A binder for this site on the Escherichia coli PapB/FocB family fimbrial expression transcriptional regulator faced a mixed chemical problem. The surface combined loop backbone, acidic and basic side chains, and nonpolar groups. Covering such a surface displaces water, so buried polar atoms generally need new partners.

Target sequence: MASFEKIDEFDKELFCGEVDEMHFYLLVAVSSIHSKKIILAMKDYLVCGYSRKTVCEMHNVNNGYLSISLARLRRIHYYIKRMIPFYNIDENWGGNGLH

Starting antibody Fv: VH: QVQLQESGPGLVKPSETLSLTCTVSGGSISSRYYAWGWIRQPPGKGLEWIGSILSSGTAYYNPSLKSRVTISVDTSKNQFSLKMNSMTAADTAVYYCARAKSPGKQPPPGISNLYLDYWGQGTLVTVSS VL: QSALTQPPSVSGAPGQRVAISCTGSSAVLNDGYRVHWYQQLPRTAPKLLIYGNDKRPSGVPDRFSGSQSGTSASLVITGLQPEDEADYFCQSFDEDEDALVFGTGTKVTVL

Binder residues carry H: for the heavy chain or L: for the light chain, and target residues have no prefix. Numbering is sequential along each chain. All structures were modelled, and every statement about binding is a prediction from those models, not a measurement. Each step was compared with the working design, the best one up to that point.

## Step 1: L:R34->K + L:F93->L

L:R34 in CDR-L1 lay against target F15 and E18 and formed a salt bridge with E18, while L:F93 in CDR-L3 rested on S51. With lysine and leucine in their places, predicted affinity was far lower.

No reliable pose emerged. Lysine kept the charge but had less reach, and leucine lacked the flat aromatic face. Either swap could have been responsible, and neither was kept.

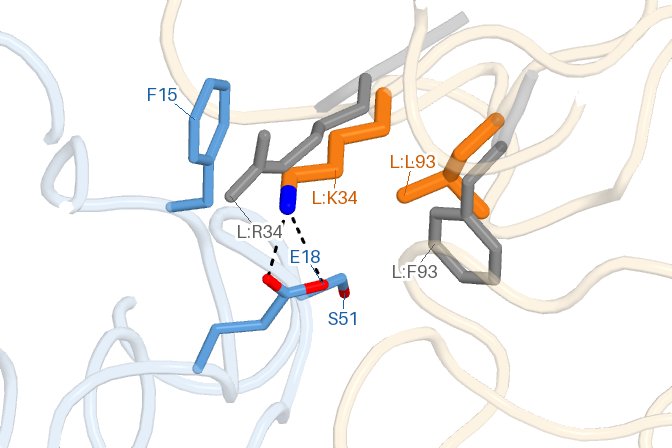
The swaps L:R34->K + L:F93->L with F15, E18 and S51, showing old side chains in gray, new ones in orange and target residues in blue. The close-ups each come from a single predicted structure, whose polar contacts are dashed; a bond that most other predictions lack is treated as absent in the text.

## Step 2: H:N113->L

The side-chain amide of H:N113 in CDR-H3 hydrogen-bonded to the backbone of C16. Replacing it with leucine was computed to be strongly unfavorable.

The variant could not be placed with confidence. Leucine is similar in size but has no polar group, so it probably left that part of the target backbone covered and without a partner.

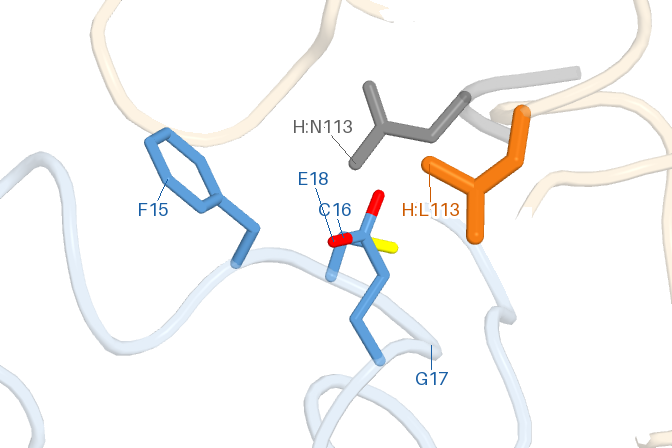
H:N113->L beside target F15, C16, G17 and E18.

## Step 3: L:G32->S

L:G32 in CDR-L1 made a backbone-to-backbone hydrogen bond with C16. Predicted binding was reduced when it became serine.

There was no dependable pose to explain why. One possibility was that the small hydroxyl gave up water without finding enough contact in return.

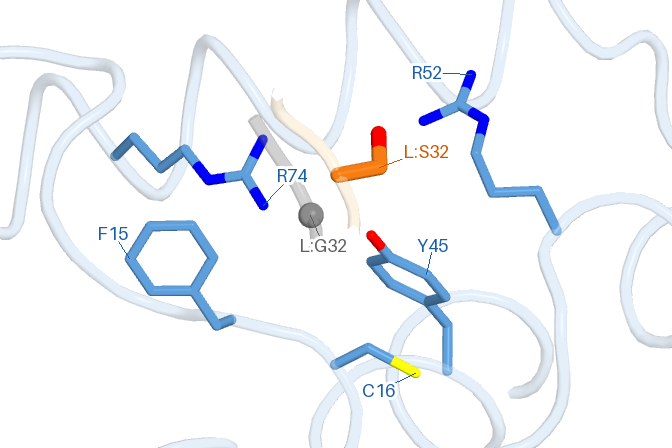
L:G32->S among target F15, C16, Y45, R52 and R74.

## Step 4: H:I111->T + L:R34->L

H:I111 in CDR-H3 only grazed G49, whereas L:R34 had its packing on F15 and its salt bridge to E18. The paired swaps left predicted binding essentially unchanged, and the starting sequence remained the working design.

H:T111 stayed at the fringe of G49. L:L34 still lay against F15 and E18 without the salt bridge, and the backbone of L:D96 lost its bond to K53. The charge pair therefore seemed dispensable here, although threonine might have offset a cost.

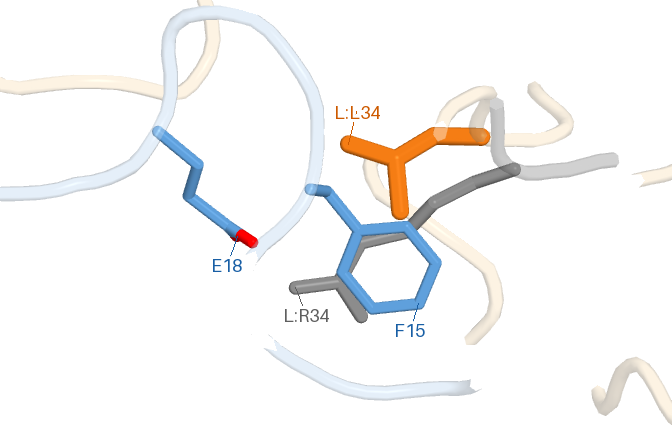
L:R34->L with target F15 and E18.

## Step 5: L:G32->W

L:G32, which met C16 through its backbone alone, was swapped for tryptophan. Predicted affinity was higher, and this variant became the working design.

L:W32 preserved the backbone bond and laid its indole against target Y45, L46, L70 and R74. Next door, L:D31 switched its salt bridge from R74 to K12. H:N113 also gained a hydrogen bond to E18, while L:D98 lost its bond to S51. The likely benefit was burial of a largely nonpolar patch that glycine and serine were too small to cover.

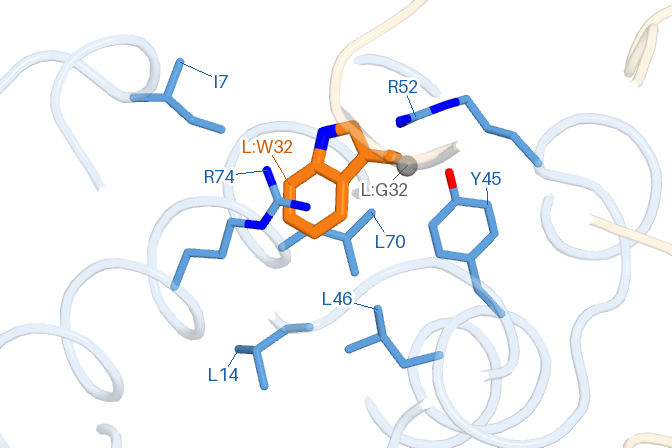
L:G32->W with target I7, L14, Y45, L46, R52, L70 and R74.

## Step 6: L:Y33->F

L:Y33 in CDR-L1 contacted C16 and Y45, and its hydroxyl bonded to the backbone of R52. Removing that hydroxyl made no appreciable difference to predicted affinity, and the swap was not carried forward.

L:F33 retained the ring contacts, and L:E95 picked up a hydrogen bond to the R52 backbone. This replacement partner may have made up for the loss.

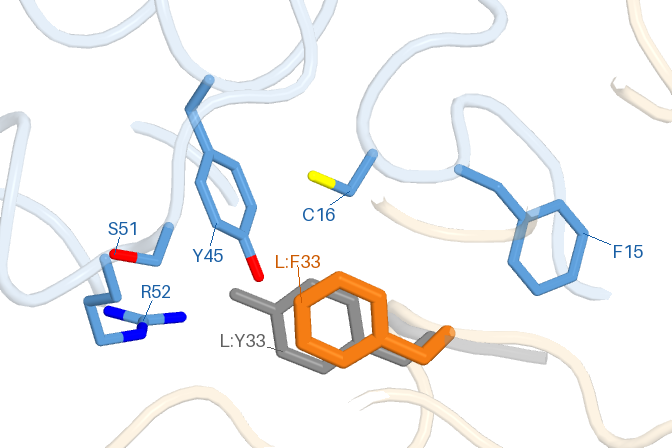
L:Y33->F near target F15, C16, Y45, S51 and R52.

## Step 7: H:N113->L + L:E95->H

H:N113 now bonded to both E18 and the C16 backbone, and L:E95 in CDR-L3 lay along R52 in a salt bridge. Together, leucine and histidine were computed to be unfavorable.

H:L113 merely rested on G17, and H:P103 and H:S112 lost packing contacts. L:H95 touched S51 and R52 and bonded to the backbones of R52 and K53, but the salt bridge was gone. These and other new contacts apparently fell short of what was lost. Step 2 cast suspicion on the leucine, though the histidine's share remained unknown.

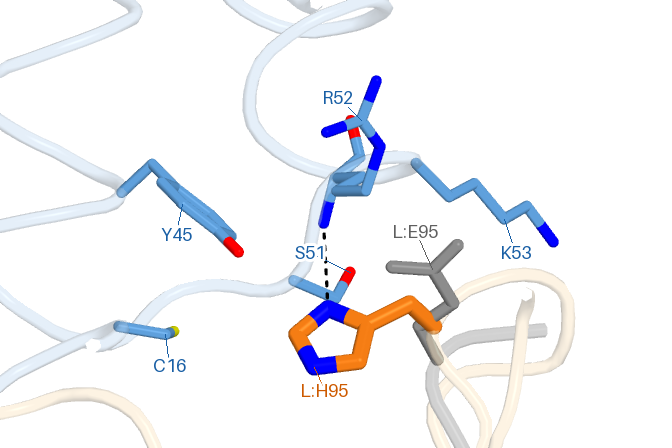
L:E95->H with target C16, Y45, S51, R52 and K53.

## Step 8: H:P109->S

The ring of H:P109 in CDR-H3 sat against C48 and Y50. With serine there, predicted binding was about the same, so proline stayed.

H:S109 touched the same residues and added a backbone hydrogen bond with C48, while L:D96 lost its backbone bond to K53. The changes may have balanced, and proline's rigidity did not appear essential.

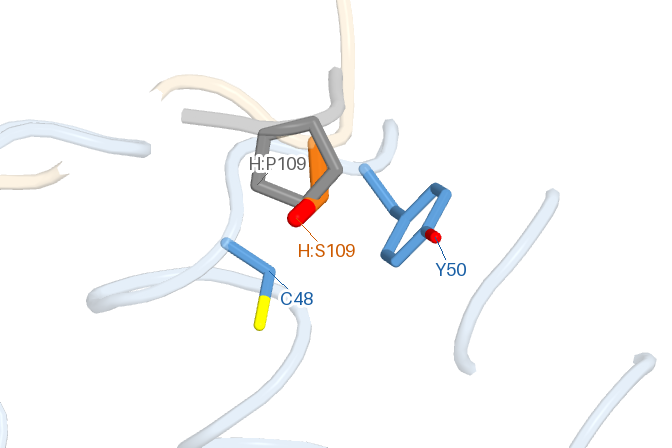
H:P109->S against target C48 and Y50.

## Step 9: L:D98->R

L:D98 in CDR-L3 made only glancing contact with S51 and T54 in the working design. Predicted binding was greatly reduced by the swap to arginine.

Modelling gave no trustworthy pose. A long cation may have crowded this spot or been repelled by nearby target K53. Light contact evidently did not mean that any side chain would fit.

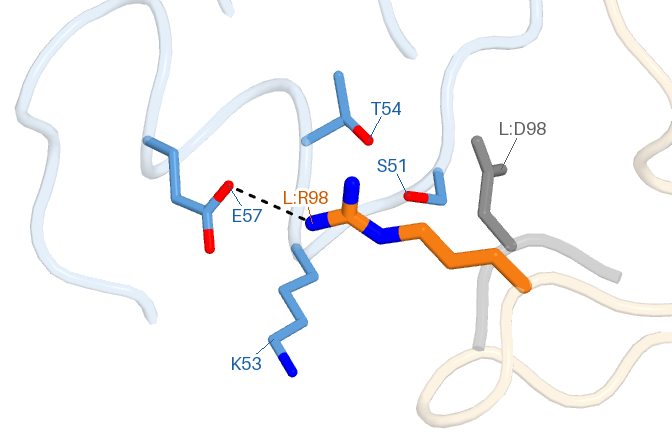
L:D98->R near target S51, K53, T54 and E57.

## Step 10: L:R34->M

L:R34, still against F15 and paired with E18, was this time changed alone, to methionine. The result was lower predicted affinity.

L:M34 kept the packing but could not form the salt bridge. CDR-H3 also lost contacts, including the backbone bond between H:G110 and C48, although L:W32 gained some. Because leucine had been tolerated in step 4, in a different background, lost charge was probably not the whole explanation.

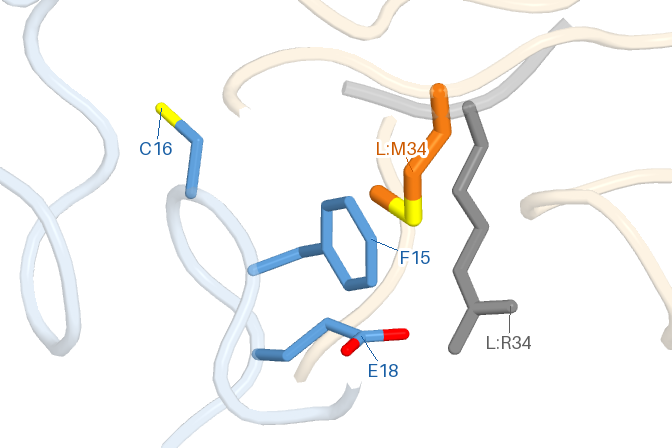
L:R34->M with target F15, C16 and E18.

## Step 11: H:P103->L

H:P103 in CDR-H3 leaned on E18. Leucine at this position was computed to be favorable and joined L:W32 in the working design.

H:L103 also leaned on E18, while H:S112 lost packing on C16 and G49 and H:N113 lost its bond to E18. These contacts did not explain the gain. Removing proline may have let the loop adopt a less strained shape.

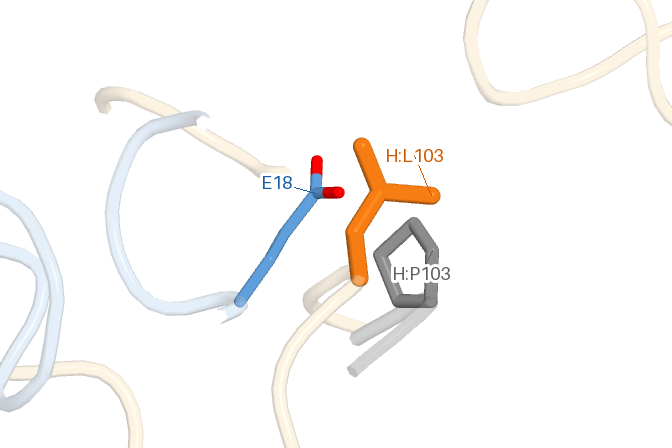
H:P103->L beside target E18.

## Step 12: H:L54->F

H:L54 in CDR-H2 had no persistent contact with the target. When it became phenylalanine, predicted affinity was lower.

H:F54 also stayed clear of the target, and the changes elsewhere were gains, between H:S112 and G49 and between L:E95 and R52. The contacts thus offered no explanation, though the larger ring might have disturbed the antibody's own packing.

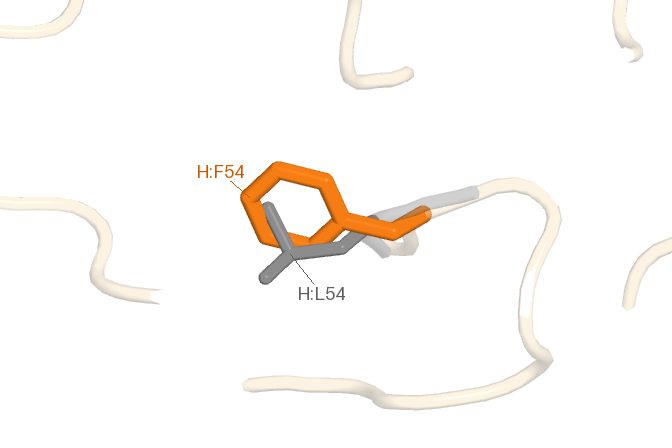
H:L54->F, with the old binder laid onto the new pose and no target residue close enough to draw.

## Step 13: H:L103->T

H:L103, resting against E18, was exchanged for the smaller, polar threonine. Predicted binding was effectively unchanged, and leucine was retained.

H:T103 hydrogen-bonded to E18, and H:N113 moved its bond from the backbone of C16 to that of G17. The similar showing of such different side chains supported the idea that leaving proline behind had mattered most.

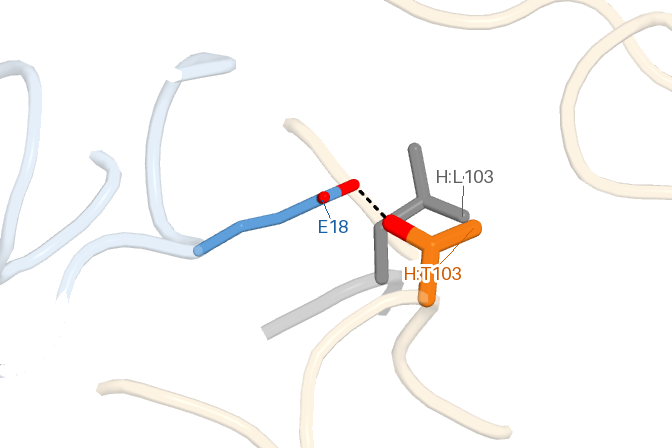
H:L103->T beside target E18.

## Step 14: H:P108->K + L:Y33->V

H:P108 in CDR-H3 made no lasting target contact, whereas L:Y33 touched C16, Y45 and S51 and bonded to the R52 backbone. Predicted binding was improved with lysine and valine, and both entered the working design.

The pose shifted. H:K108 lay against G17 and C48 and bonded to the G17 backbone, while L:V33 only brushed F15. H:Q106 reached D20 and H:S112 bonded to the C16 backbone, but H:L103 left E18 and L:W32 left target L70. A freer heavy-chain loop and a smaller light-chain residue may have allowed better seating, though neither swap was tested alone.

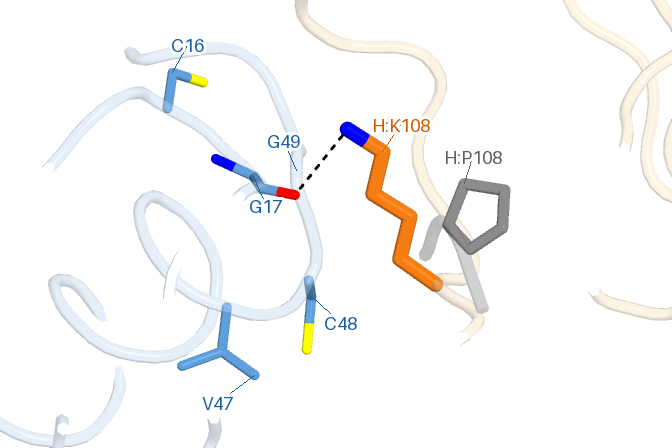
H:P108->K with target C16, G17, V47, C48 and G49, the old binder laid onto the new pose.

## Step 15: H:S112->P

H:S112 in CDR-H3 nestled against C16 and G49. Its hydroxyl bonded to the backbones of C16, G17 and G49, and its own backbone paired with G49. Proline gave a far lower predicted affinity and was discarded.

No convincing pose was found. Proline has neither a hydroxyl nor a backbone NH, and it restricts loop geometry, so it probably dismantled this network.

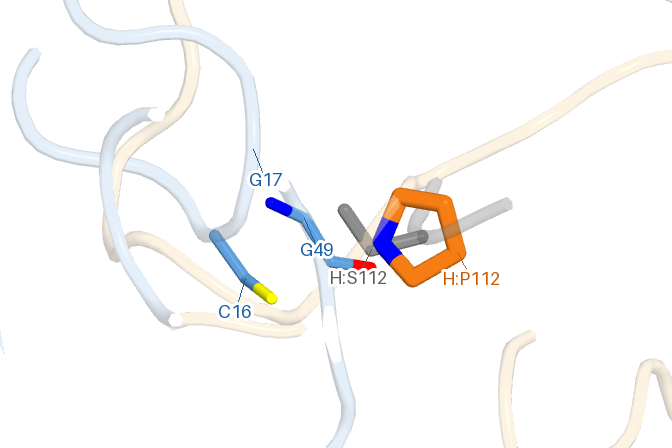
H:S112->P with target C16, G17 and G49, the variant laid onto the earlier design's pose.

## The resulting design and the target's preferences

The best design overall came from step 14 and carried H:P103->L + H:P108->K + L:G32->W + L:Y33->V. Its predicted affinity was far higher than that of the start, and its interface was modelled with confidence.

Final sequence: VH: QVQLQESGPGLVKPSETLSLTCTVSGGSISSRYYAWGWIRQPPGKGLEWIGSILSSGTAYYNPSLKSRVTISVDTSKNQFSLKMNSMTAADTAVYYCARAKSLGKQPKPGISNLYLDYWGQGTLVTVSS VL: QSALTQPPSVSGAPGQRVAISCTGSSAVLNDWVRVHWYQQLPRTAPKLLIYGNDKRPSGVPDRFSGSQSGTSASLVITGLQPEDEADYFCQSFDEDEDALVFGTGTKVTVL

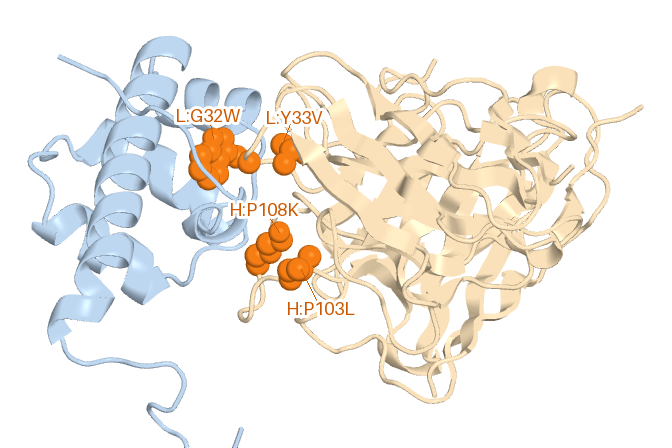
The whole final complex, with the target pale blue, the binder pale orange and side chains that differ from the start as orange spheres.

The predictions favored a CDR-H3 that satisfied the target backbone at C16, G17, C48 and G49, using the small polar side chains of H:S112 and H:N113 and the main chain of H:G110 and H:I111. They also favored a large aromatic at L:32, which ended up against I7 and R74, and leucine or threonine over proline at H:103. H:K108 and L:V33 were supported only as a pair.

Around this core, the model matched L:R34 with E18, L:D31 with K12 and L:E97 with K53. L:F93 and L:E95 covered C16, Y45, S51 and R52, and the short, acidic L:D98 bonded to S51 and T54. The predictions argued against proline at H:112, leucine at H:113, arginine at L:98, serine at L:32, methionine at L:34 and phenylalanine at H:54, as well as the combination of L:K34 and L:L93.